Interviewer: How does a nanobody hold on to a site where exposed strands and loops mix charged side chains with greasy ones? That is the problem posed by our target, a NUDIX domain-containing protein from Corynebacterium ammoniagenes.

The target sequence is MKHRIVLAVIVRDDRVLLGHRAPTRAWYANCWDVIGGHIELGESSERALVRECHEELGITVQRYQPVPVTLSDAEIEPSAFPVTQWEGEIRNMAPEEHDALRWFGPEDLGQLHLADPVYVDWLQGLLKHFQG

The starting nanobody is DVQLVESGGGSVQAGGSLRLSCAASGRTSGINVMAWFRQAPGKEREFVVAIDLDNGRTSYADSVKGRFTISVDNAKDTVYLQMNSLKPEDTAVYYCAAQVYDEDTDSLLLYWGLGTQVTVSS

This is the structural model for those sequences.
């Protein structure tokens, strides 16, 4: 069975928030990743988005929409949501998952060690779209 | 850098109370959130509570709501955790954390204390 995940693409001022995966993680340690997590059994992708953003960042998402994405790992079934408005201040509430959170502009993404290399072009395209 | 020193841990019976303190020192001007996390033996570190130093808003894990209260001193260099109605499942090493927004890298960085042991016996 494929791994259902939600991806929260948090956008602010032409930048995306990424988390640096903690070195103790079993998979994809020491790389930058899009905020997200597993969609639980019986949970919609939107419910997972709301839950993961609250649990990991301490925010209540307010404006988001679904977008397509295909990841390099065929065993992952992603549901991706750019998030452009939220209530609350972002906090790292899951430090066992990410040891740092950082905002990156589109010009910075190609220099990063990302959990999936498809993210470079994909995130650059999303940032351009939401800037108009 | 920021240094954090926790104190106030110890052993209590179930139903008892403890008050933890965390003193921040060093480059404290950039701290925007103070938080407590805990780690029980064999488990991952988990979030307990945070306070936003700019607006005073708090966020509590569901497992501690109504029992734990976070507060700060006027200088915002010391955070306190009042733990009431303690249960055996609250037994853990409690860590203070400080979140710093670094404008130069546009990053949220966490600094950690060494932890203080809380043991709740039945």
């Amino acid at each position: 069975m494929k791994h259902r995940i939600v991806l929260a693409v948090i956008v602010r001022d032409d930048r995306v928030l990424l988390g640096h995966r903690a070195p103790t993680r079993a998979w994809y340690a020491n790389c930058w990743d899009v905020i997200g997590g597993h969609i639980e059994l019986g949970e919609s992708s939107e419910r997972a988005l709301v839950r993961e953003c609250h649990e990991e960042l301490g925010i209540t998402v307010q404006r988001y929409q679904p977008v397509p994405v295909t990841l390099s790992d065929a065993e992952i079934e992603p549901s991706a949501f750019p998030v452009t408005q939220w209530e609350g201040e972002i906090r790292n509430m899951a430090p066992e998952e990410h040891d740092a959170l950082r905002w990156f502009g589109p010009e910075d993404l190609g220099q990063l060690h990302l959990a999936d290399p498809v993210y470079v072009d994909w995130l650059q395209g999303l940032l351009k779209h939401f800037q108009g | 850098d920021v240094q954090l020193v926790e104190s106030g841990g110890g052993s209590v019976q179930a139903g008892g109370s403890l008050r933890l303190s965390c003193a921040a020192s060093g480059r404290t001007s950039g701290i925007n959130v103070m938080a407590w996390f805990r780690q029980a033996p064999g488990k991952e570190r988990e979030f307990v509570v945070a306070i936003d130093l700019d607006n005073g808003r708090t966020s509590y894990a569901d497992s501690v709501k109504g029992r734990f209260t976070i507060s700060v001193d006027n200088a915002k260099d010391t955070v306190y955790l009042q733990m009431n109605s303690l249960k055996p499942e609250d037994t853990a090493v409690y860590y203070c954390a400080a979140q710093v927004y670094d404008e130069d890298t546009d990053s949220l960085l966490l600094y950690w204390g060494l932890g203080t042991q809380v043991t709740v016996s039945s």

Designer: All the structures and binding effects we discuss are computed, not measured. Residues are numbered sequentially along each chain, with no antibody numbering scheme. Each round edits the parent, the best design so far.

Interviewer: The binder's Tyr101, in CDR3, only grazes target Arg12. If we make Y101F, do we lose predicted affinity?

Designer: Yes, it falls sharply, and the model finds no convincing way to dock the variant. So faint a contact doesn't explain that. The missing hydroxyl may help shape the loop.

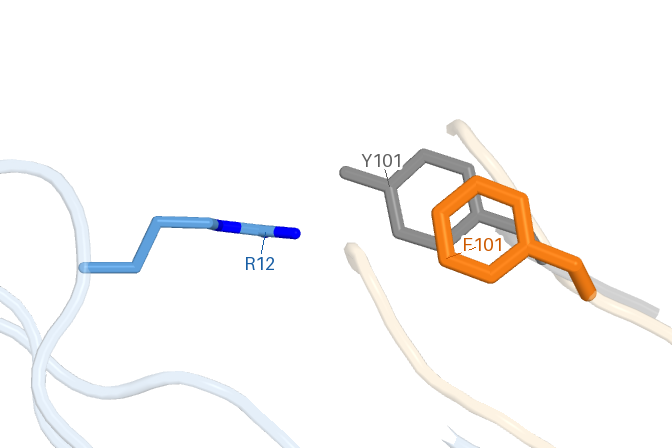
Y101F beside target Arg12, with the old side chain gray, the new one orange and target residues blue. These views use one predicted model apiece and draw its polar contacts as dashes; the discussion ignores those that don't recur across predictions.

Interviewer: Further along CDR3, Asp106 forms salt bridges with target Arg12 and Arg15, and meets target Trp103 through packing and backbone hydrogen bonding. Hypothetically, would D106Q make binding worse or better?

Designer: Worse, by prediction, with no reliable pose. Glutamine can hydrogen bond, but it is longer and neutral, so it probably serves the arginines less well.

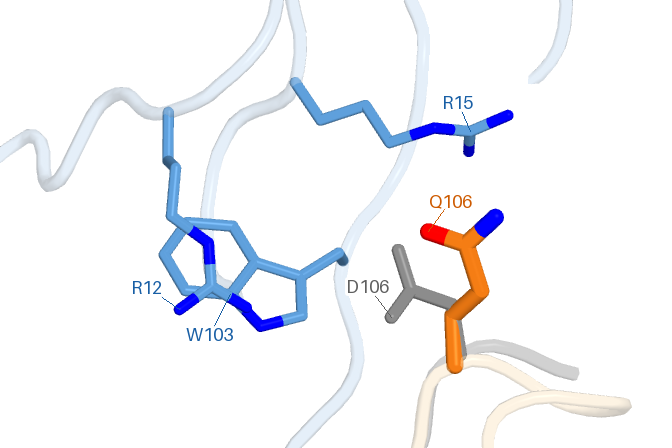
D106Q with target Arg12, Arg15 and Trp103.

Interviewer: Is the D106V variant, with a hydrophobic side chain facing those arginines and the tryptophan, a weaker or stronger partner?

Designer: Much weaker, the model suggests, and again it cannot be placed with confidence. Valine offers the arginines neither charge nor hydrogen bonds, which may be why it fares even worse than glutamine.

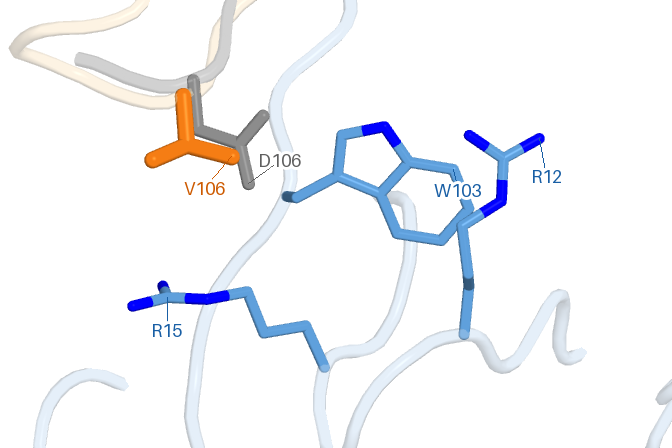
D106V with target Arg12, Arg15 and Trp103.

Interviewer: Leu110, late in CDR3, rests against Asn92 and Pro95 in a target loop. If we make L110P, does computed affinity drop?

Designer: No, it rises greatly, and this becomes the parent. Pro110 lies against target Asp99, and the pose shifts. Binder Asn32 now packs against target Arg91, Val33 against target Met93, and Phe37 against target Glu96. Binder Phe47 leaves Met93, and binder Gln99 loses its hydrogen bonds to the backbone of target Ile90 and Asn92. Proline restricts the backbone, so it may settle CDR3 in a shape that seats the whole nanobody better.

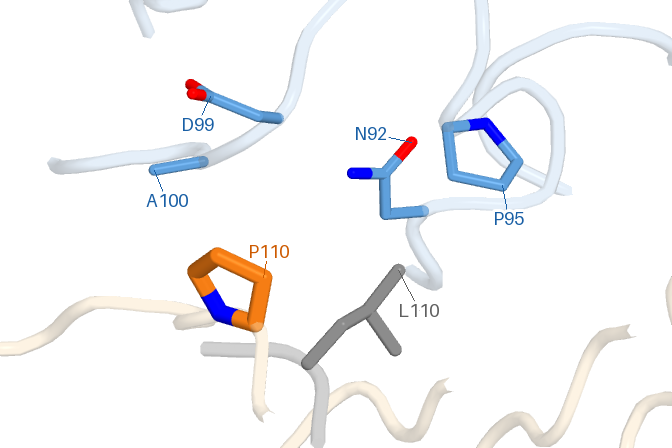
L110P among target Asn92, Pro95, Asp99 and Ala100.

Interviewer: In CDR2, Asp52 packs against target Arg91 and forms a salt bridge with it. Would D52N be expected to hinder binding or help it?

Designer: Hinder it badly, in the prediction, and no dependable pose emerges. Asparagine keeps the shape but drops the charge, so this parent seems to rely on that attraction.

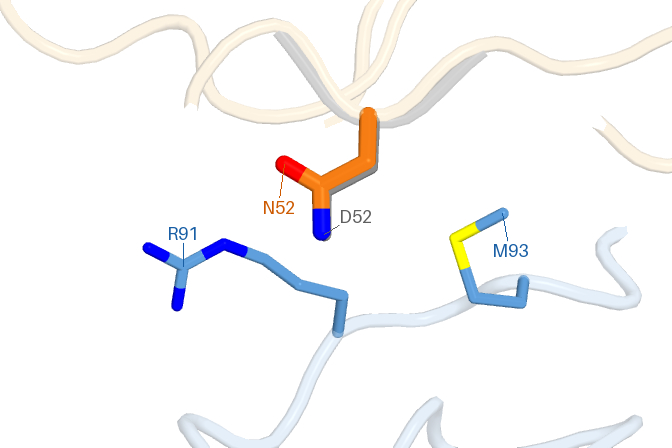
D52N near target Arg91 and Met93.

Interviewer: Ala50, also in CDR2, hardly reaches target Met93. Is A50V a weaker or stronger partner?

Designer: Stronger, it appears from the model, so we carry it forward. Val50 contacts target Met93 and Pro95, and binder Asp106 regains its salt bridge to target Arg15. The extra methyl groups probably fill a gap beside those nonpolar side chains.

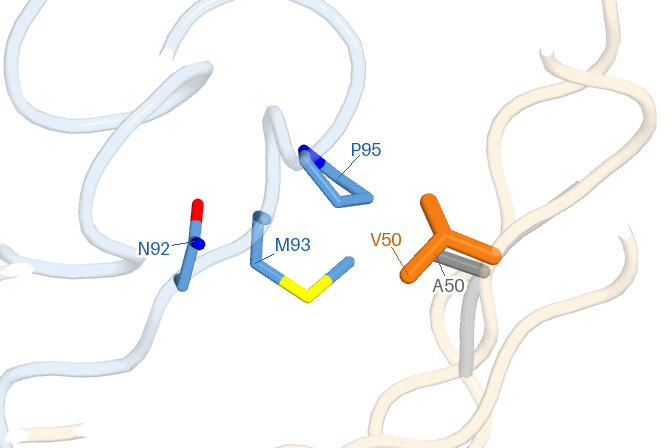
A50V with target Asn92, Met93 and Pro95.

Interviewer: This round combines V33L, R57H, L108V and P110R. Val33, in CDR1, touches target Arg91 and Met93. Arg57, in CDR2, packs and hydrogen bonds with target His54. Leu108, in CDR3, contacts target Ile90, Arg91 and Leu101, pairing backbones with the last, while Pro110 meets target Asp99. Do we lose predicted affinity?

Designer: Yes, a great deal, and the placement becomes uncertain. The set removes the helpful proline, resizes hydrophobic contacts and shortens the reach toward His54. Any of those could be responsible.

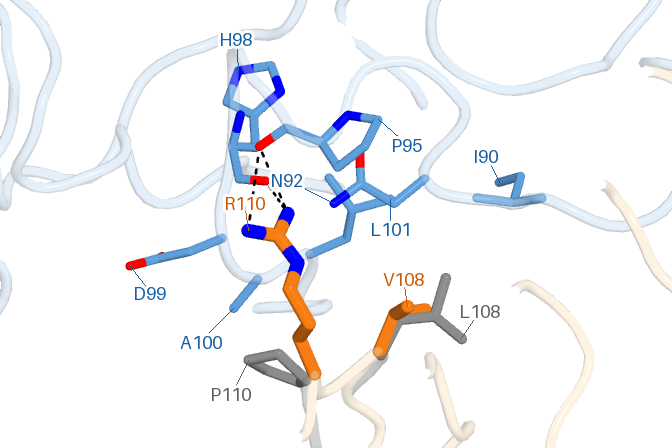
L108V and P110R near target Ile90, Asn92, Pro95, Asp99 and Leu101.

Interviewer: Take D52E, Q99E, D106S and S107L together. Asp52 pairs with target Arg91 and touches Met93. Binder Gln99, in CDR3, hydrogen bonds to target Asn92 and the backbone of target Asp99. Asp106 holds target Arg12, Arg15 and Trp103, and Ser107 hydrogen bonds to target Arg102. Hypothetically, worse or better?

Designer: Far worse, as computed, with no trustworthy pose. Losing the charge at 106 fits the earlier rounds, but leucine also removes a hydroxyl, and the new Glu99 could repel the target's Asp99. We can't apportion the blame.

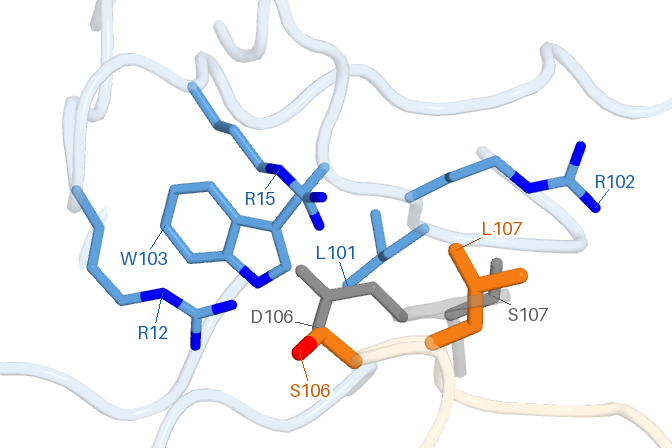
D106S and S107L, laid onto the parent's pose, with target Arg12, Arg15, Arg102 and Trp103.

Interviewer: Asp54, in CDR2, forms a salt bridge with target Arg91 but also sits near the like charge of target Glu89. Is D54E a weaker or stronger partner?

Designer: Apparently neither, going by the prediction, so the parent stays. Glu54 only brushes Arg91 and is no longer close to Glu89. A lost attraction and a relieved repulsion may cancel.

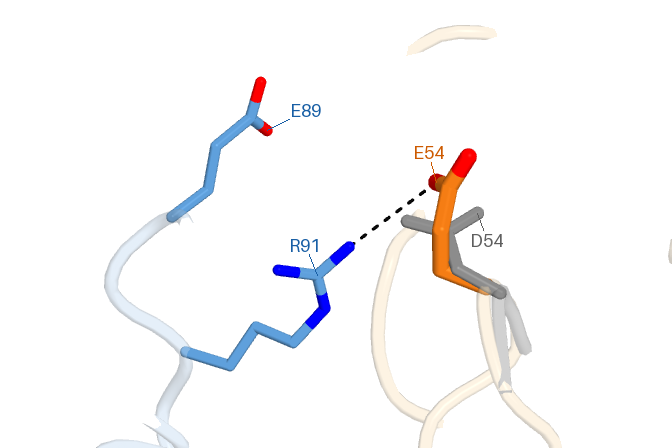
D54E with target Glu89 and Arg91.

Interviewer: Back in CDR1, Val33 sits against target Arg91 and Met93. If we make V33S, do we lose modelled affinity?

Designer: Yes, it falls. Ser33 makes only glancing contact with target Asn92 and Met93. A small polar group probably can't replace valine's packing against methionine and the hydrocarbon stem of arginine.

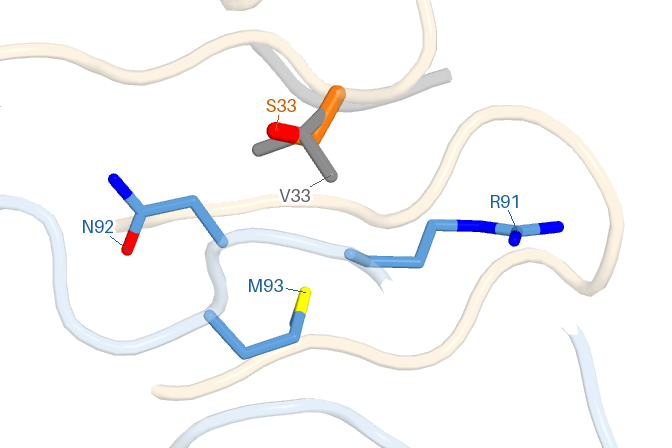
V33S with target Arg91, Asn92 and Met93.

Interviewer: Ser107 both hydrogen bonds to and packs against target Arg102. Would S107Q make predicted binding worse or better?

Designer: Much worse. Gln107 still lies against Arg102, but the hydrogen bond is gone. Serine's short reach seems to put its hydroxyl just where it is needed, whereas glutamine's amide may overshoot.

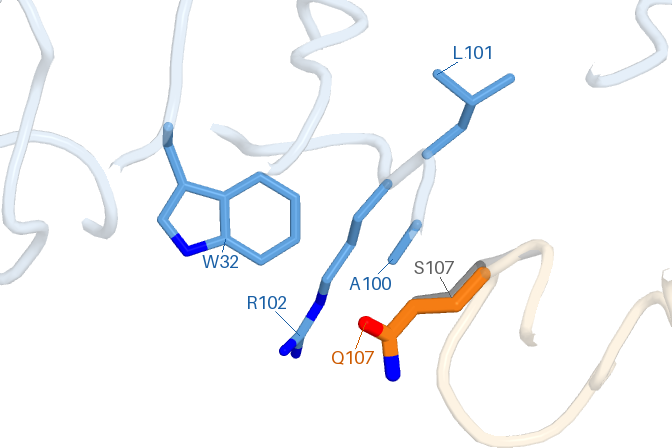
S107Q with target Trp32, Ala100, Leu101 and Arg102.

Interviewer: Now G30S, N32G, D52N and T105S. In CDR1, Gly30 has no lasting target contact and Asn32 leans on target Arg91. Asp52 has its salt bridge to Arg91 and touches target Met93. Thr105, in CDR3, skims target Arg102. Is this variant a weaker or stronger partner?

Designer: Stronger, the model indicates, and all four edits enter the parent. Ser30 stays clear of the target, Gly32 just touches Arg91, and Ser105 still skims Arg102. Asn52 keeps the Met93 contact without the salt bridge.

D52N alone was very damaging in an earlier parent, so its effect evidently depends on its surroundings, which now include Val50. Perhaps glycine gives Arg91 room while binder Asp54 supplies the countercharge. The contacts don't settle it, and no single edit earns the credit.

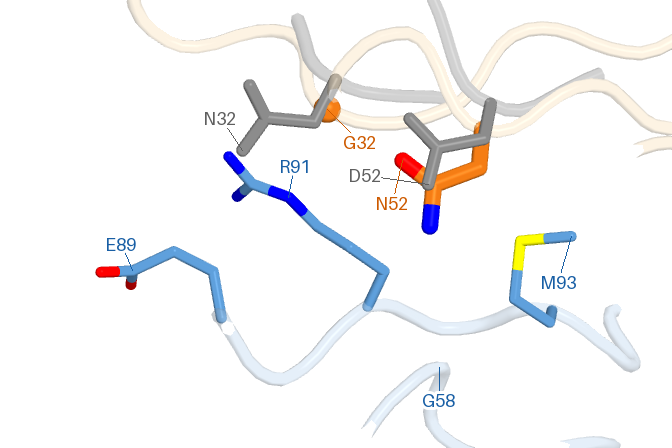
D52N and N32G near target Gly58, Glu89, Arg91 and Met93.

Interviewer: That leaves Asn52 against target Met93. If we make N52T, is predicted affinity lost?

Designer: Yes, it declines. Thr52 still meets Met93, and binder Arg57 now does too, so the contacts offer no clear explanation. Threonine's branching might suit the CDR2 backbone less well.

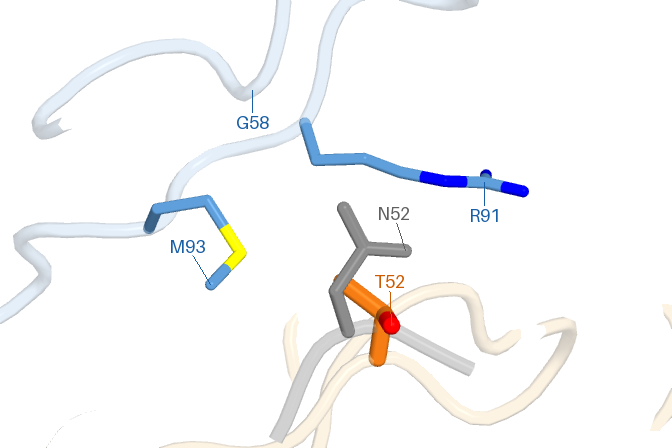
N52T with target Gly58, Arg91 and Met93.

Interviewer: Consider G32Q, I51L, N52R and L108I. Gly32 is barely in touch with target Arg91, and Ile51 in CDR2 has no consistent target contact. Asn52 meets target Met93, and Leu108 lies against target Ile90, Arg91 and Leu101. Hypothetically, would these worsen or improve binding?

Designer: Worsen it greatly, by prediction, leaving no credible pose. Added bulk and positive charge near Arg91 are plausible causes, as is the altered branching at 108, but this round doesn't separate them.

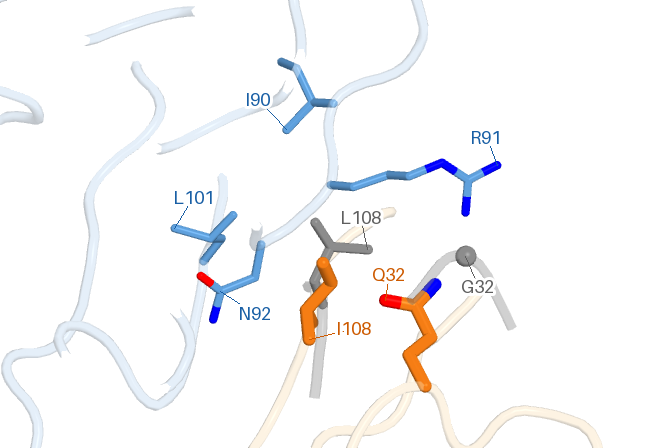
L108I and G32Q with target Ile90, Arg91, Asn92 and Leu101.

Interviewer: What about G32R alone, replacing the glycine that grazes target Arg91? A weaker or stronger partner?

Designer: Far weaker, it appears in the model. Arg32 presses against Arg91, putting positive charges side by side, and binder Leu108 loses contact with target Ile90. Repulsion and crowding probably outweigh the added packing.

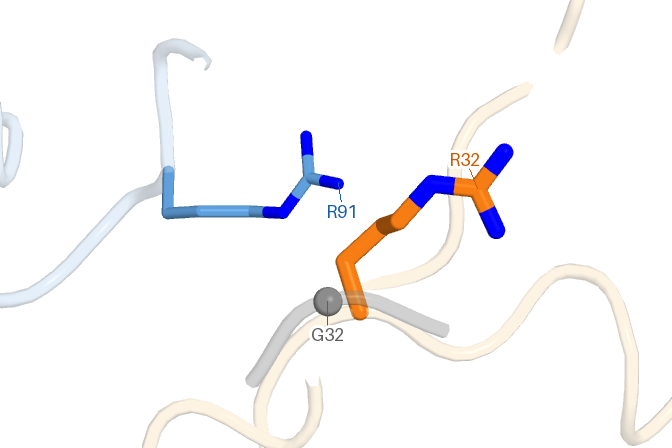
G32R beside target Arg91.

Interviewer: Ser105 makes only light contact with target Arg102. If we make S105K, do we lose computed affinity?

Designer: No, it is about the same, and we keep the parent. Lys105 touches Arg102 just as lightly. Its charge can presumably point into solvent, away from the arginine.

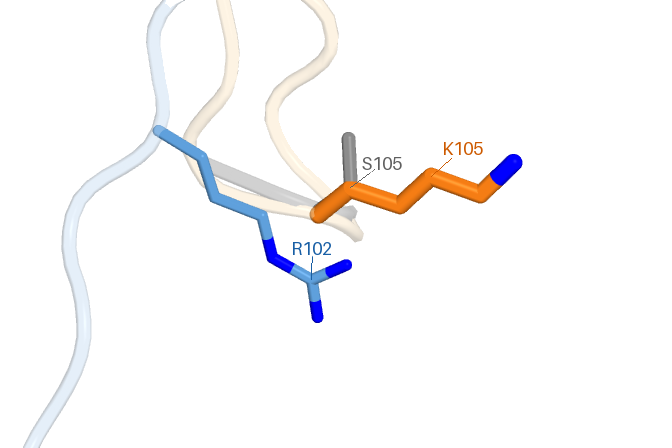
S105K beside target Arg102.

Interviewer: Take D54E, R57Y, Q99K and L108M. Asp54 pairs with target Arg91, and Arg57 packs against target His54 and hydrogen bonds to its backbone. Binder Gln99 bonds to target Asn92 and Asp99, while Leu108 contacts target Ile90, Arg91 and Leu101. Would predicted binding be worse or better?

Designer: Far worse, with no settled pose. The set may disturb both hydrogen bonding and hydrophobic fit. Even D54E can't be cleared, since it was neutral when binder Asp52 was still there to pair with Arg91.

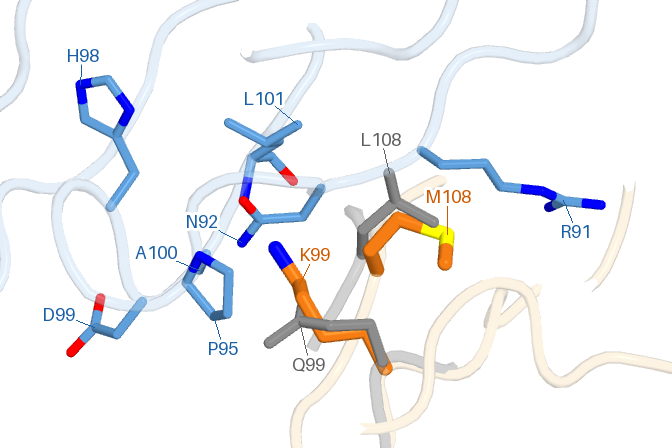
L108M and Q99K, laid onto the parent's pose, near target Arg91, Asn92, Pro95, Asp99 and Leu101.

Interviewer: Which design comes out best overall?

Designer: The one carrying G30S, N32G, A50V, D52N, T105S and L110P. It is predicted to bind far better than the start, with a confidently modelled interface.

Its sequence is DVQLVESGGGSVQAGGSLRLSCAASGRTSSIGVMAWFRQAPGKEREFVVVINLDNGRTSYADSVKGRFTISVDNAKDTVYLQMNSLKPEDTAVYYCAAQVYDEDSDSLLPYWGLGTQVTVSS

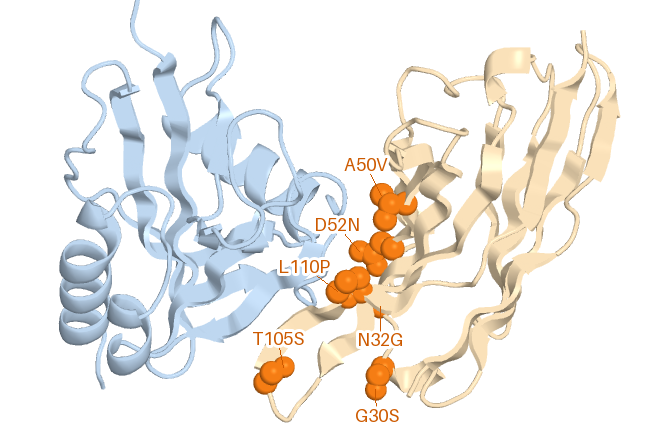
The whole final complex, with the target pale blue, the binder pale orange and side chains that differ from the start as orange spheres.

Interviewer: So what does this target want from a binder?

Designer: The predictions favor a CDR3 that pairs with the target strand at Leu101 and Trp103. They favor aspartate at binder 106 for target Arg12 and Arg15, a short hydroxyl at 107 for target Arg102, and proline at 110 against target Asp99. Binder Tyr101 is worth keeping despite its slight contact, while 105 tolerates lysine.

Along the target loop from Arg91 to Pro95, they favor compact hydrophobic side chains, with valine at binder 33 and 50, and an acidic partner for Arg91, here binder Asp54. Asparagine at 52 is preferred to threonine, but it replaces aspartate well only in company with other edits. Binder Arg57, Gln99 and Leu108 also carry the interface, though they were changed only in groups, so their individual needs are less certain.

The predictions argue against neutralizing 106, lengthening 107, making 33 small and polar, or placing a bulky positive side chain at 32, next to the target's Arg91.